Mutations in a nanobody against a thioredoxin family protein

The target was a thioredoxin family protein from Pseudomonadota: MPSTRPRLRLFSRAWCHLCHDMLVALEALRDEPGQVAFEIEVLDVDTDPLLEQRYDELVPVLADACGNELCHYFLDAVKVREYLSAFR

The starting nanobody, numbered sequentially along its chain, was: QVQLVESGGGLVQAGGSLRLSCAASGFTYSKYLMGWYRQAPGKQRELVAAITTWGATYYADFVEGRFTISRGNAKNTVYLQMNSLSVEDTAVYYCATLAGSEDPPLHDYWGQGTQVTVSS

The predicted pose of the binder on its target:
Amino acid sequence: MPSTRPRLRLFSRAWCHLCHDMLVALEALRDEPGQVAFEIEVLDVDTDPLLEQRYDELVPVLADACGNELCHYFLDAVKVREYLSAFR
Amino acid sequence: QVQLVESGGGLVQAGGSLRLSCAASGFTYSKYLMGWYRQAPGKQRELVAAITTWGATYYADFVEGRFTISRGNAKNTVYLQMNSLSVEDTAVYYCATLAGSEDPPLHDYWGQGTQVTVSS
Repeated sequence: MPSTRPRLRLFSRAWCHLCHDMLVALEALRDEPGQVAFEIEVLDVDTDPLLEQRYDELVPVLADACGNELCHYFLDAVKVREYLSAFR
Repeated sequence: QVQLVESGGGLVQAGGSLRLSCAASGFTYSKYLMGWYRQAPGKQRELVAAITTWGATYYADFVEGRFTISRGNAKNTVYLQMNSLSVEDTAVYYCATLAGSEDPPLHDYWGQGTQVTVSS
């Protein structure tokens, strides 16, 4: 069975309303009819000093598994849908 | 009448290089992600590389830095530079535009494919 699904990484932190809003929007995008299946990995930037240094003022950041940023602060559904279309 | 025409395939020795081209016509190129896919006999078609409308590039893990996707200076052409080829890269390579951007086209568009054969 093919198991290659894109993984999106959400760099986030606790008690961050923008981070929560982005995750909710991303989950809604995943649940759309006909949407490409993908995994969401939430990474807490405060658990790793290197992540904190890199992302502290940028969270939430949504990136692909290769580290290419798709968007930050607010979900860019157009860019995310375009990225996902490659995996149909 | 959307058309995608691949070229640049052929026979090459392991360690060699090829450059694939995909000429597109009949649609607004800038509205779509452009991708290269490959299919070896008996295997499922798999994504090799893609380039988004804003210029971000994505590569499958097996590419391991050996291939580069790009858009040409002239509109409506996409390239795949393939270096350090190995026998595992032998496949038919397809160029495609895949629906999923802002416009909801009814169909994905695929080229006819170009054969890449890597001899050891």

All structures and outcomes described here are a model's predictions, plausible but never measured.

Step 1. After Ala99→Gln, in the binder's CDR3 loop, predicted affinity stood below that of the parent, meaning the best design so far, here the starting one. Ala99 had only grazed the target's Ser85, and with glutamine the model could not place the binder with confidence. Perhaps the longer, polar side chain was hard to accommodate. The parent kept its alanine.

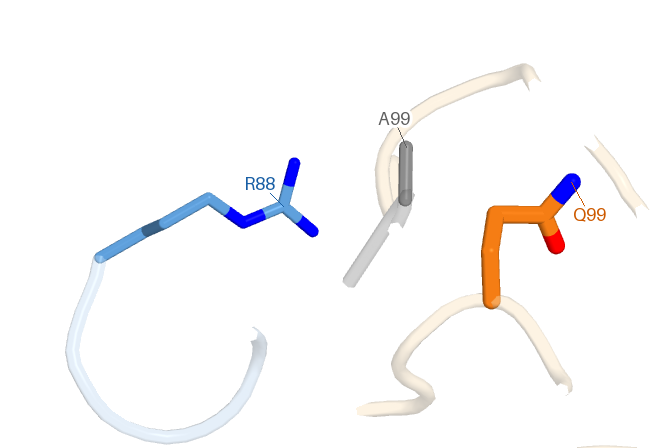
Ala99→Gln beside target Arg88, with the old side chain in gray, the new one in orange and the target in blue. Each close-up shows one of several predicted models, with close polar atoms joined by dashes; the text counts only contacts that most of the models share.

Step 2. When the binder underwent Trp54→His, in CDR2, the complex was predicted to form far less readily. The tryptophan had rested against Lys79 and Glu82 on a target helix, whereas the histidine variant found no reliable binding position. Charged residues like these also have carbon stems that a broad ring can cover, and histidine probably offered too little surface for the job. Trp54 stayed.

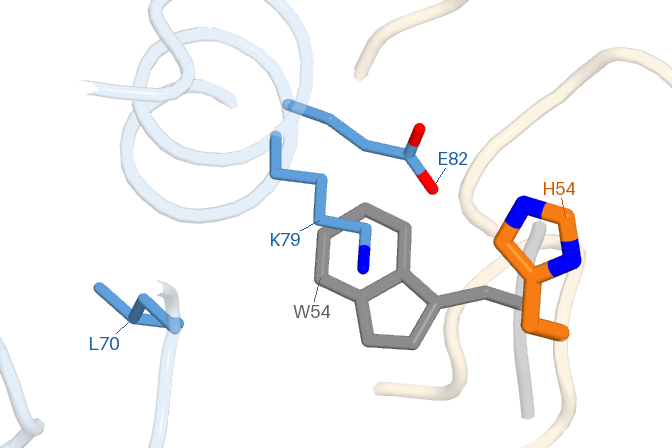
Trp54→His laid onto the parent's pose, with target Leu70, Lys79 and Glu82.

Step 3. Swapped into the parent, Ala50→Arg severely impaired modelled binding. This CDR2 alanine had made only glancing contact with the target's Ala86, and no dependable complex emerged with arginine. A light contact need not mean spare room: a long, charged side chain may well have crowded the target helix. The mutation was dropped.

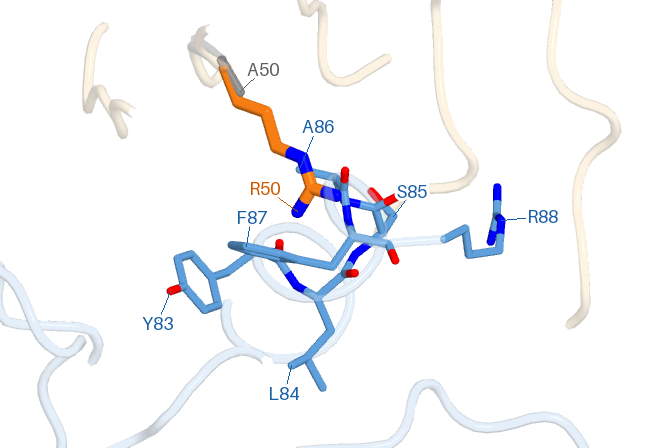
Ala50→Arg laid onto the parent's pose, with target residues Tyr83 through Arg88.

Step 4. Next came Ala99→Pro, and binding fell steeply, according to the model. Alanine's faint contact with the target's Ser85 gave way to an uncertain placement of the whole binder. Proline restricts the backbone and removes its amide hydrogen, so the cost may have lain in the shape of CDR3. The parent was unchanged.

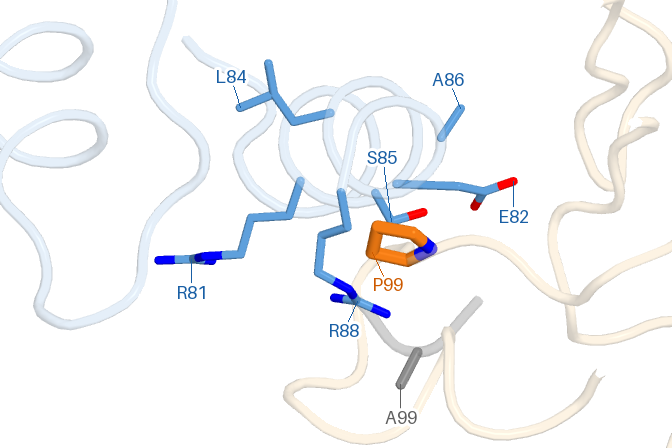
Ala99→Pro superimposed on the parent's pose, with target Arg81, Glu82, Leu84, Ser85, Ala86 and Arg88.

Step 5. With Leu98→Trp in place, the binder was predicted to underperform the parent by a wide margin. This CDR3 leucine had nestled against the target's Ser85 and Ala86, and the variant could not be positioned reliably. Both side chains are hydrophobic, which suggested a problem of shape, with the rigid double ring too bulky so close to the helix. Leucine was retained.

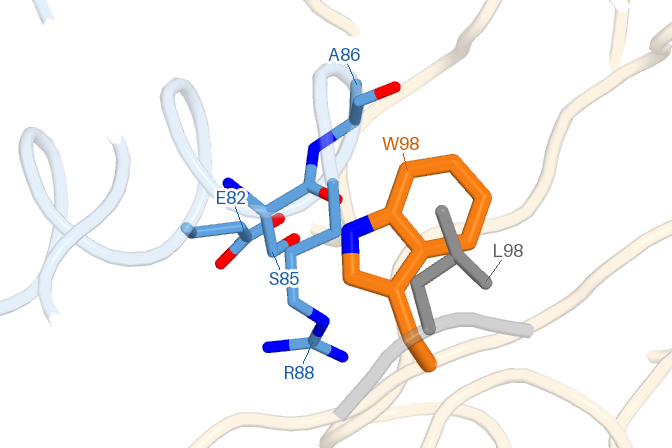
Leu98→Trp laid onto the parent's pose, with target Glu82, Ser85, Ala86 and Arg88.

Step 6. For Asp108→Trp, predicted affinity was compromised. The aspartate, late in CDR3, had formed a salt bridge with the target's Arg88, while the variant gave no trustworthy arrangement. Tryptophan can stack against arginine, but here that possibility apparently did not make up for losing the negative charge. Asp108 remained.

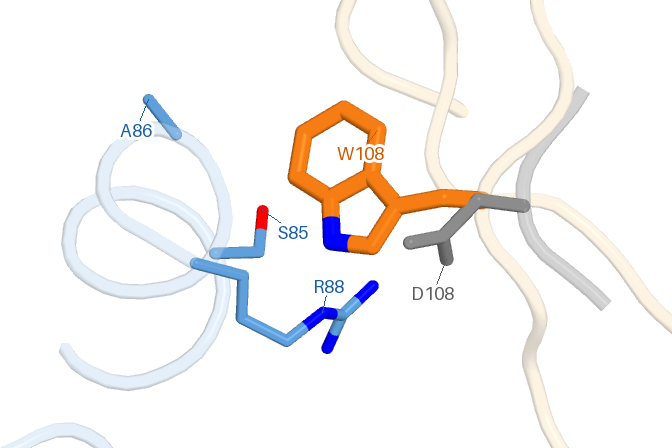
Asp108→Trp superimposed on the parent's pose, with target Ser85, Ala86 and Arg88.

Step 7. After Gly100→Pro, computed affinity stood above the parent's. The CDR3 glycine had scarcely reached the target's Glu82, whereas proline leaned against the target's Arg81. The ring supplied contact surface and may also have steadied a flexible loop. Compare step 4, just one residue away: the value of a proline depended on exactly where it sat. This variant became the parent.

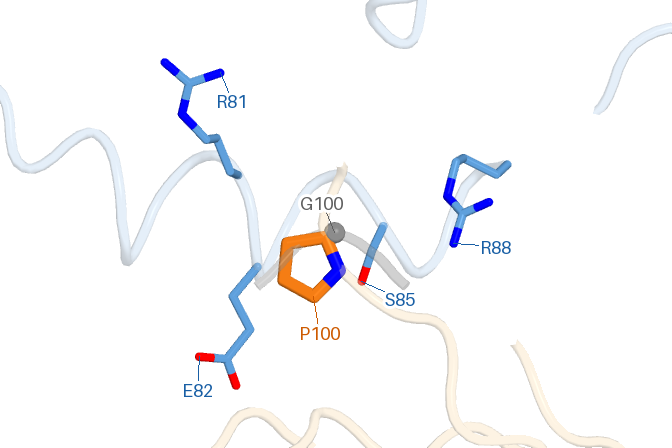
Gly100→Pro with target Arg81, Glu82, Ser85 and Arg88.

Step 8. Once the binder carried Trp54→Ala, the complex was expected to form much less readily. Alanine removed the ring that had covered the target's Lys79 and Glu82, and the model no longer settled on a binding position. Together with the histidine result, this pointed to a need for a large side chain here, probably a broad aromatic one. Tryptophan was kept.

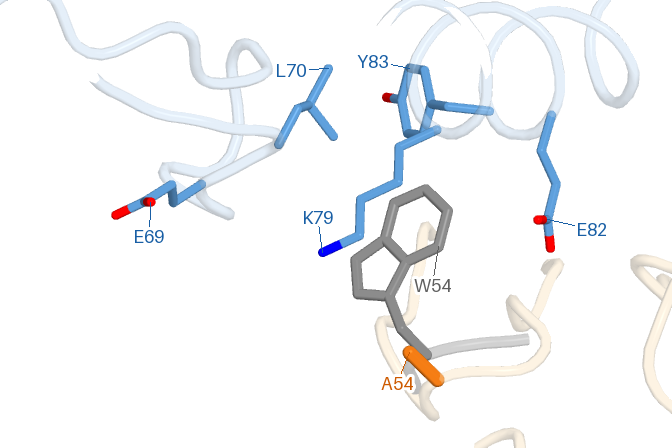
Trp54→Ala laid onto the parent's pose, with target Glu69, Leu70, Lys79, Glu82 and Tyr83.

Step 9. Introduced into the parent, Thr57→Met boosted predicted binding. Before and after, this CDR2 position hydrogen-bonded through its backbone to the target's Asn68, so its own contacts did not explain the gain. The changes were next door, where the binder's Ala56 now lay against Asn68 and its Tyr58 against the target's Cys66. Methionine may have helped this stretch sit closer to the target. It was carried forward alongside Pro100.

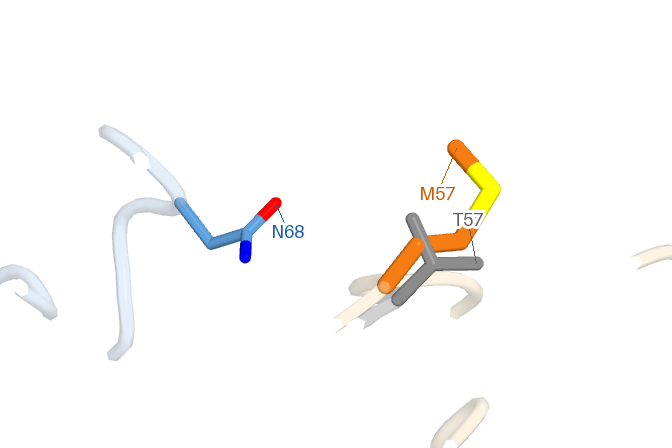
Thr57→Met beside target Asn68.

Step 10. Ala99→Asn was tried, and modelled binding dropped sharply. In the current parent, the backbone of Ala99 made a hydrogen bond to the target's Arg88. Asparagine hardly met that residue, and the binder's Thr52 also lost its contact with the target's Tyr83. That a CDR3 mutation was felt in CDR2 suggested a shift in how the binder sat. Alanine stayed.

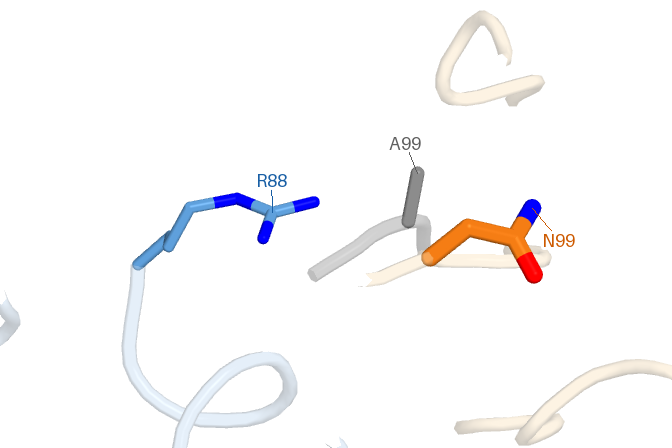
Ala99→Asn beside target Arg88.

Step 11. With Asp108→Asn, the binder fell short of the parent in the prediction. The salt bridge to the target's Arg88 disappeared, and asparagine made no consistent contact in its place. This was a cleaner comparison than step 6, because asparagine is nearly the same size and shape as aspartate. The charge itself therefore seemed to matter, and Asp108 was kept.

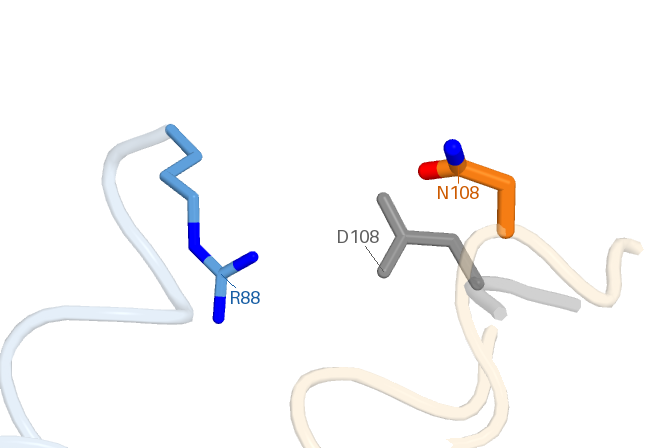
Asp108→Asn with target Arg88.

Step 12. For Leu33→Arg, in CDR1, expected affinity was badly compromised. Leucine had sat against the target's Glu82 and Ala86, one helical turn apart, and the arginine variant had no convincing placement. You might expect arginine to pair with that glutamate, but the spot seemed to call for a compact, nonpolar side chain. The parent stood.

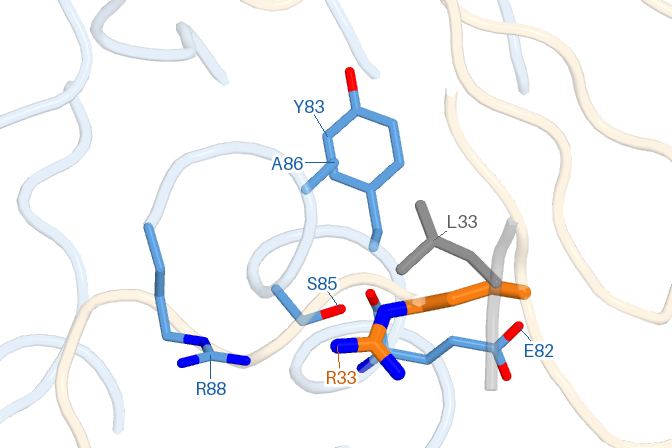
Leu33→Arg laid onto the parent's pose, with target Glu82, Tyr83, Ser85, Ala86 and Arg88.

Step 13. After Leu33→Tyr, predicted affinity lay far below the parent's. Again, leucine's fit against the target's Glu82 and Ala86 gave way to an uncertain complex. Tyrosine is neutral, so charge alone could not account for both results. Both replacements were larger and more polar than leucine, which was the likelier explanation. Leu33 remained.

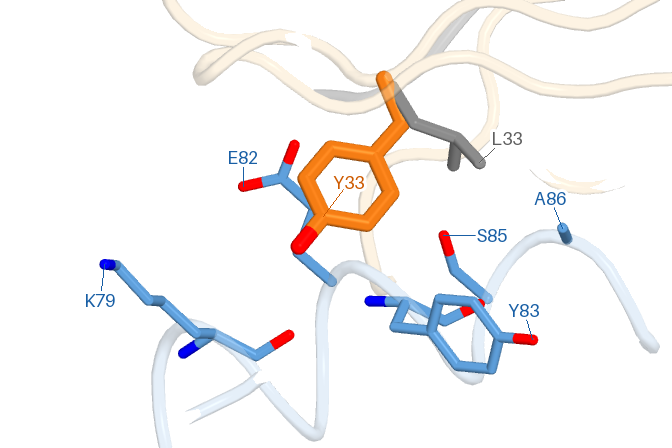
Leu33→Tyr superimposed on the parent's pose, with target Lys79, Glu82, Tyr83, Ser85 and Ala86.

Step 14. When the binder underwent Glu102→Lys, in CDR3, the complex was predicted to form more readily. The glutamate had sat near another negative charge, the target's Glu32. Lysine lay against both Glu32 and the target's Arg81, and relief of the old repulsion apparently outweighed bringing two positive charges together. Elsewhere, the binder gained hydrogen bonds from Trp54 to the backbone of target Glu69 and from Ser101 to target Gln35, while Pro100 took over from Leu98 in packing against target Ser85. It also lost the contacts of Thr52 with target Tyr83 and Tyr58 with target Cys66. This variant became the parent.

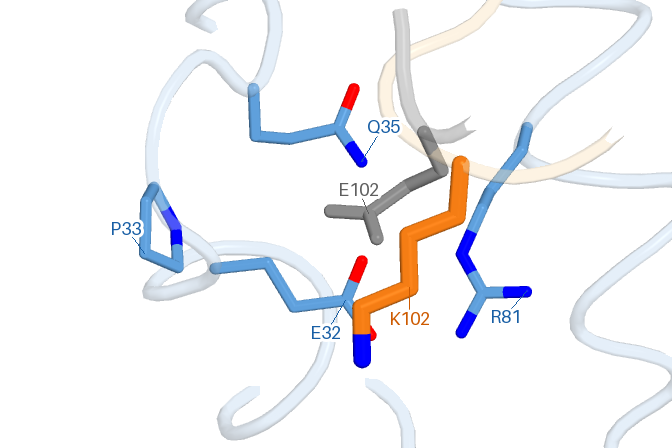
Glu102→Lys with target Glu32, Pro33, Gln35 and Arg81.

Step 15. Placed in that parent, Ala99→Val impaired computed binding. Valine preserved the backbone hydrogen bond to the target's Arg88, and the binder's Thr52, Tyr58 and Leu98 recovered the contacts lost in step 14. However, Trp54 gave up its bond to target Glu69, and Ser101 lost both its bond and its packing with target Gln35. The trade appeared unfavorable, so alanine was retained.

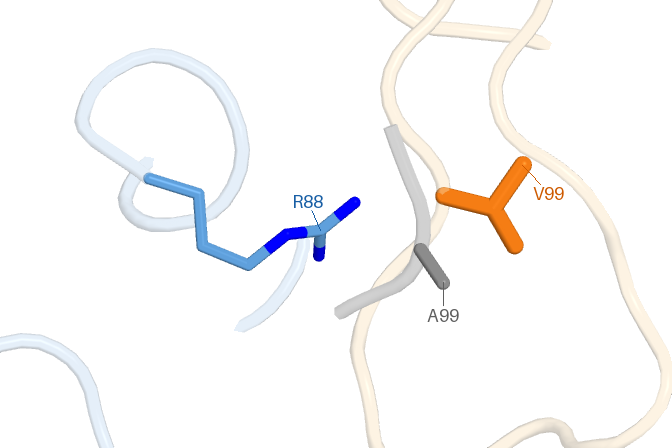
Ala99→Val beside target Arg88.

Step 16. Then came Asp103→Arg, and binding fell heavily in the model. This CDR3 aspartate had touched the target's Val78 and formed a salt bridge with its Arg81; with arginine, no reliable complex was found. The reversal probably turned attraction into repulsion. Unlike its neighbor in step 14, this acid had had a complementary partner to lose. Asp103 stayed.

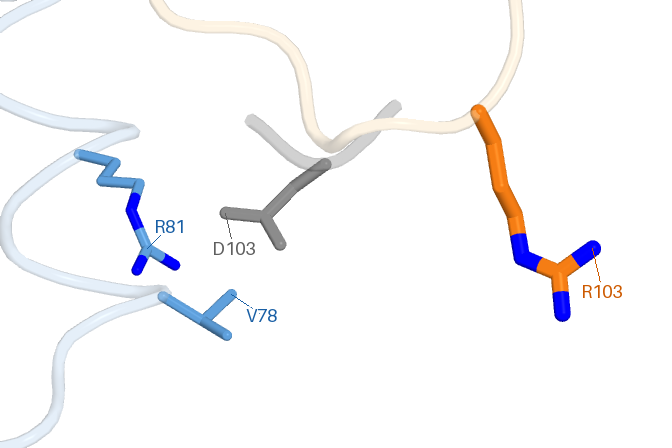
Asp103→Arg laid onto the parent's pose, with target Val78 and Arg81.

Step 17. With Thr53→Ile in place, the binder was predicted to trail far behind the parent. This CDR2 threonine had pressed against the target's Glu82 and hydrogen-bonded to it through both backbone and side chain. The variant's position was left uncertain. Isoleucine is branched like threonine but larger and without a hydroxyl, so it probably deprived the glutamate of a polar partner. Threonine was kept.

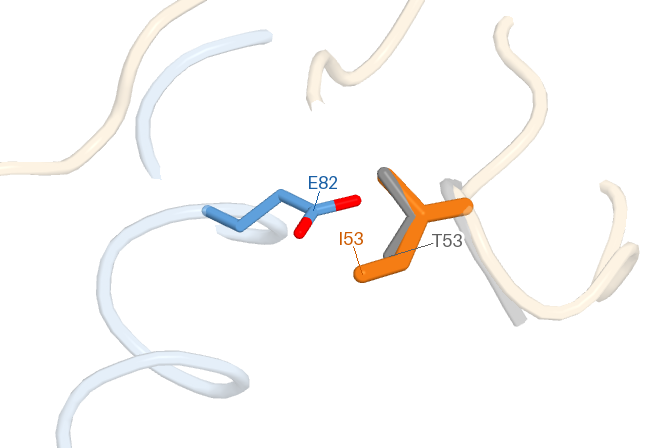
Thr53→Ile superimposed on the parent's pose, with target Glu82.

The best design overall carried Thr57→Met/Gly100→Pro/Glu102→Lys and was predicted, with a confidently modelled interface, to bind far better than the start: QVQLVESGGGLVQAGGSLRLSCAASGFTYSKYLMGWYRQAPGKQRELVAAITTWGAMYYADFVEGRFTISRGNAKNTVYLQMNSLSVEDTAVYYCATLAPSKDPPLHDYWGQGTQVTVSS

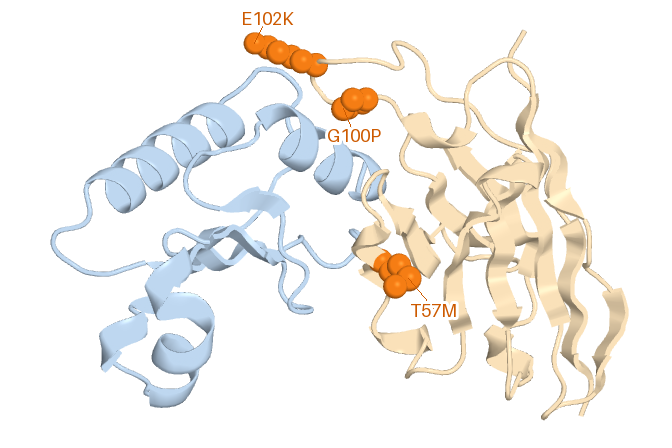
The whole final complex, with the target in pale blue, the binder in pale orange and the side chains that differ from the start as orange spheres.

So what did this target want from a binder? The predictions favored a close fit along its helix from Val78 to Phe87. On the binder, that meant a compact hydrophobic Leu33, a hydroxyl at Thr53 for target Glu82, the broad ring of Trp54 over target Leu70, Lys79 and Glu82, and a moderately sized Leu98. They also favored acids at binder positions 103 and 108, facing target Arg81 and Arg88. The binder's framework residues Tyr37 and Leu47 met the end of the helix, though neither was varied.

Around that core, the predictions favored proline at binder position 100 against the helix, lysine at 102 near target Glu32, and methionine at 57, whose benefit seemed indirect. They disfavored larger replacements at 33, 50 and 98, a smaller side chain at 54, and loss of the hydroxyl at 53 or of either salt bridge. At 99, alanine was preferred to every alternative tried, a reminder that a small residue at an interface need not mark a space to fill.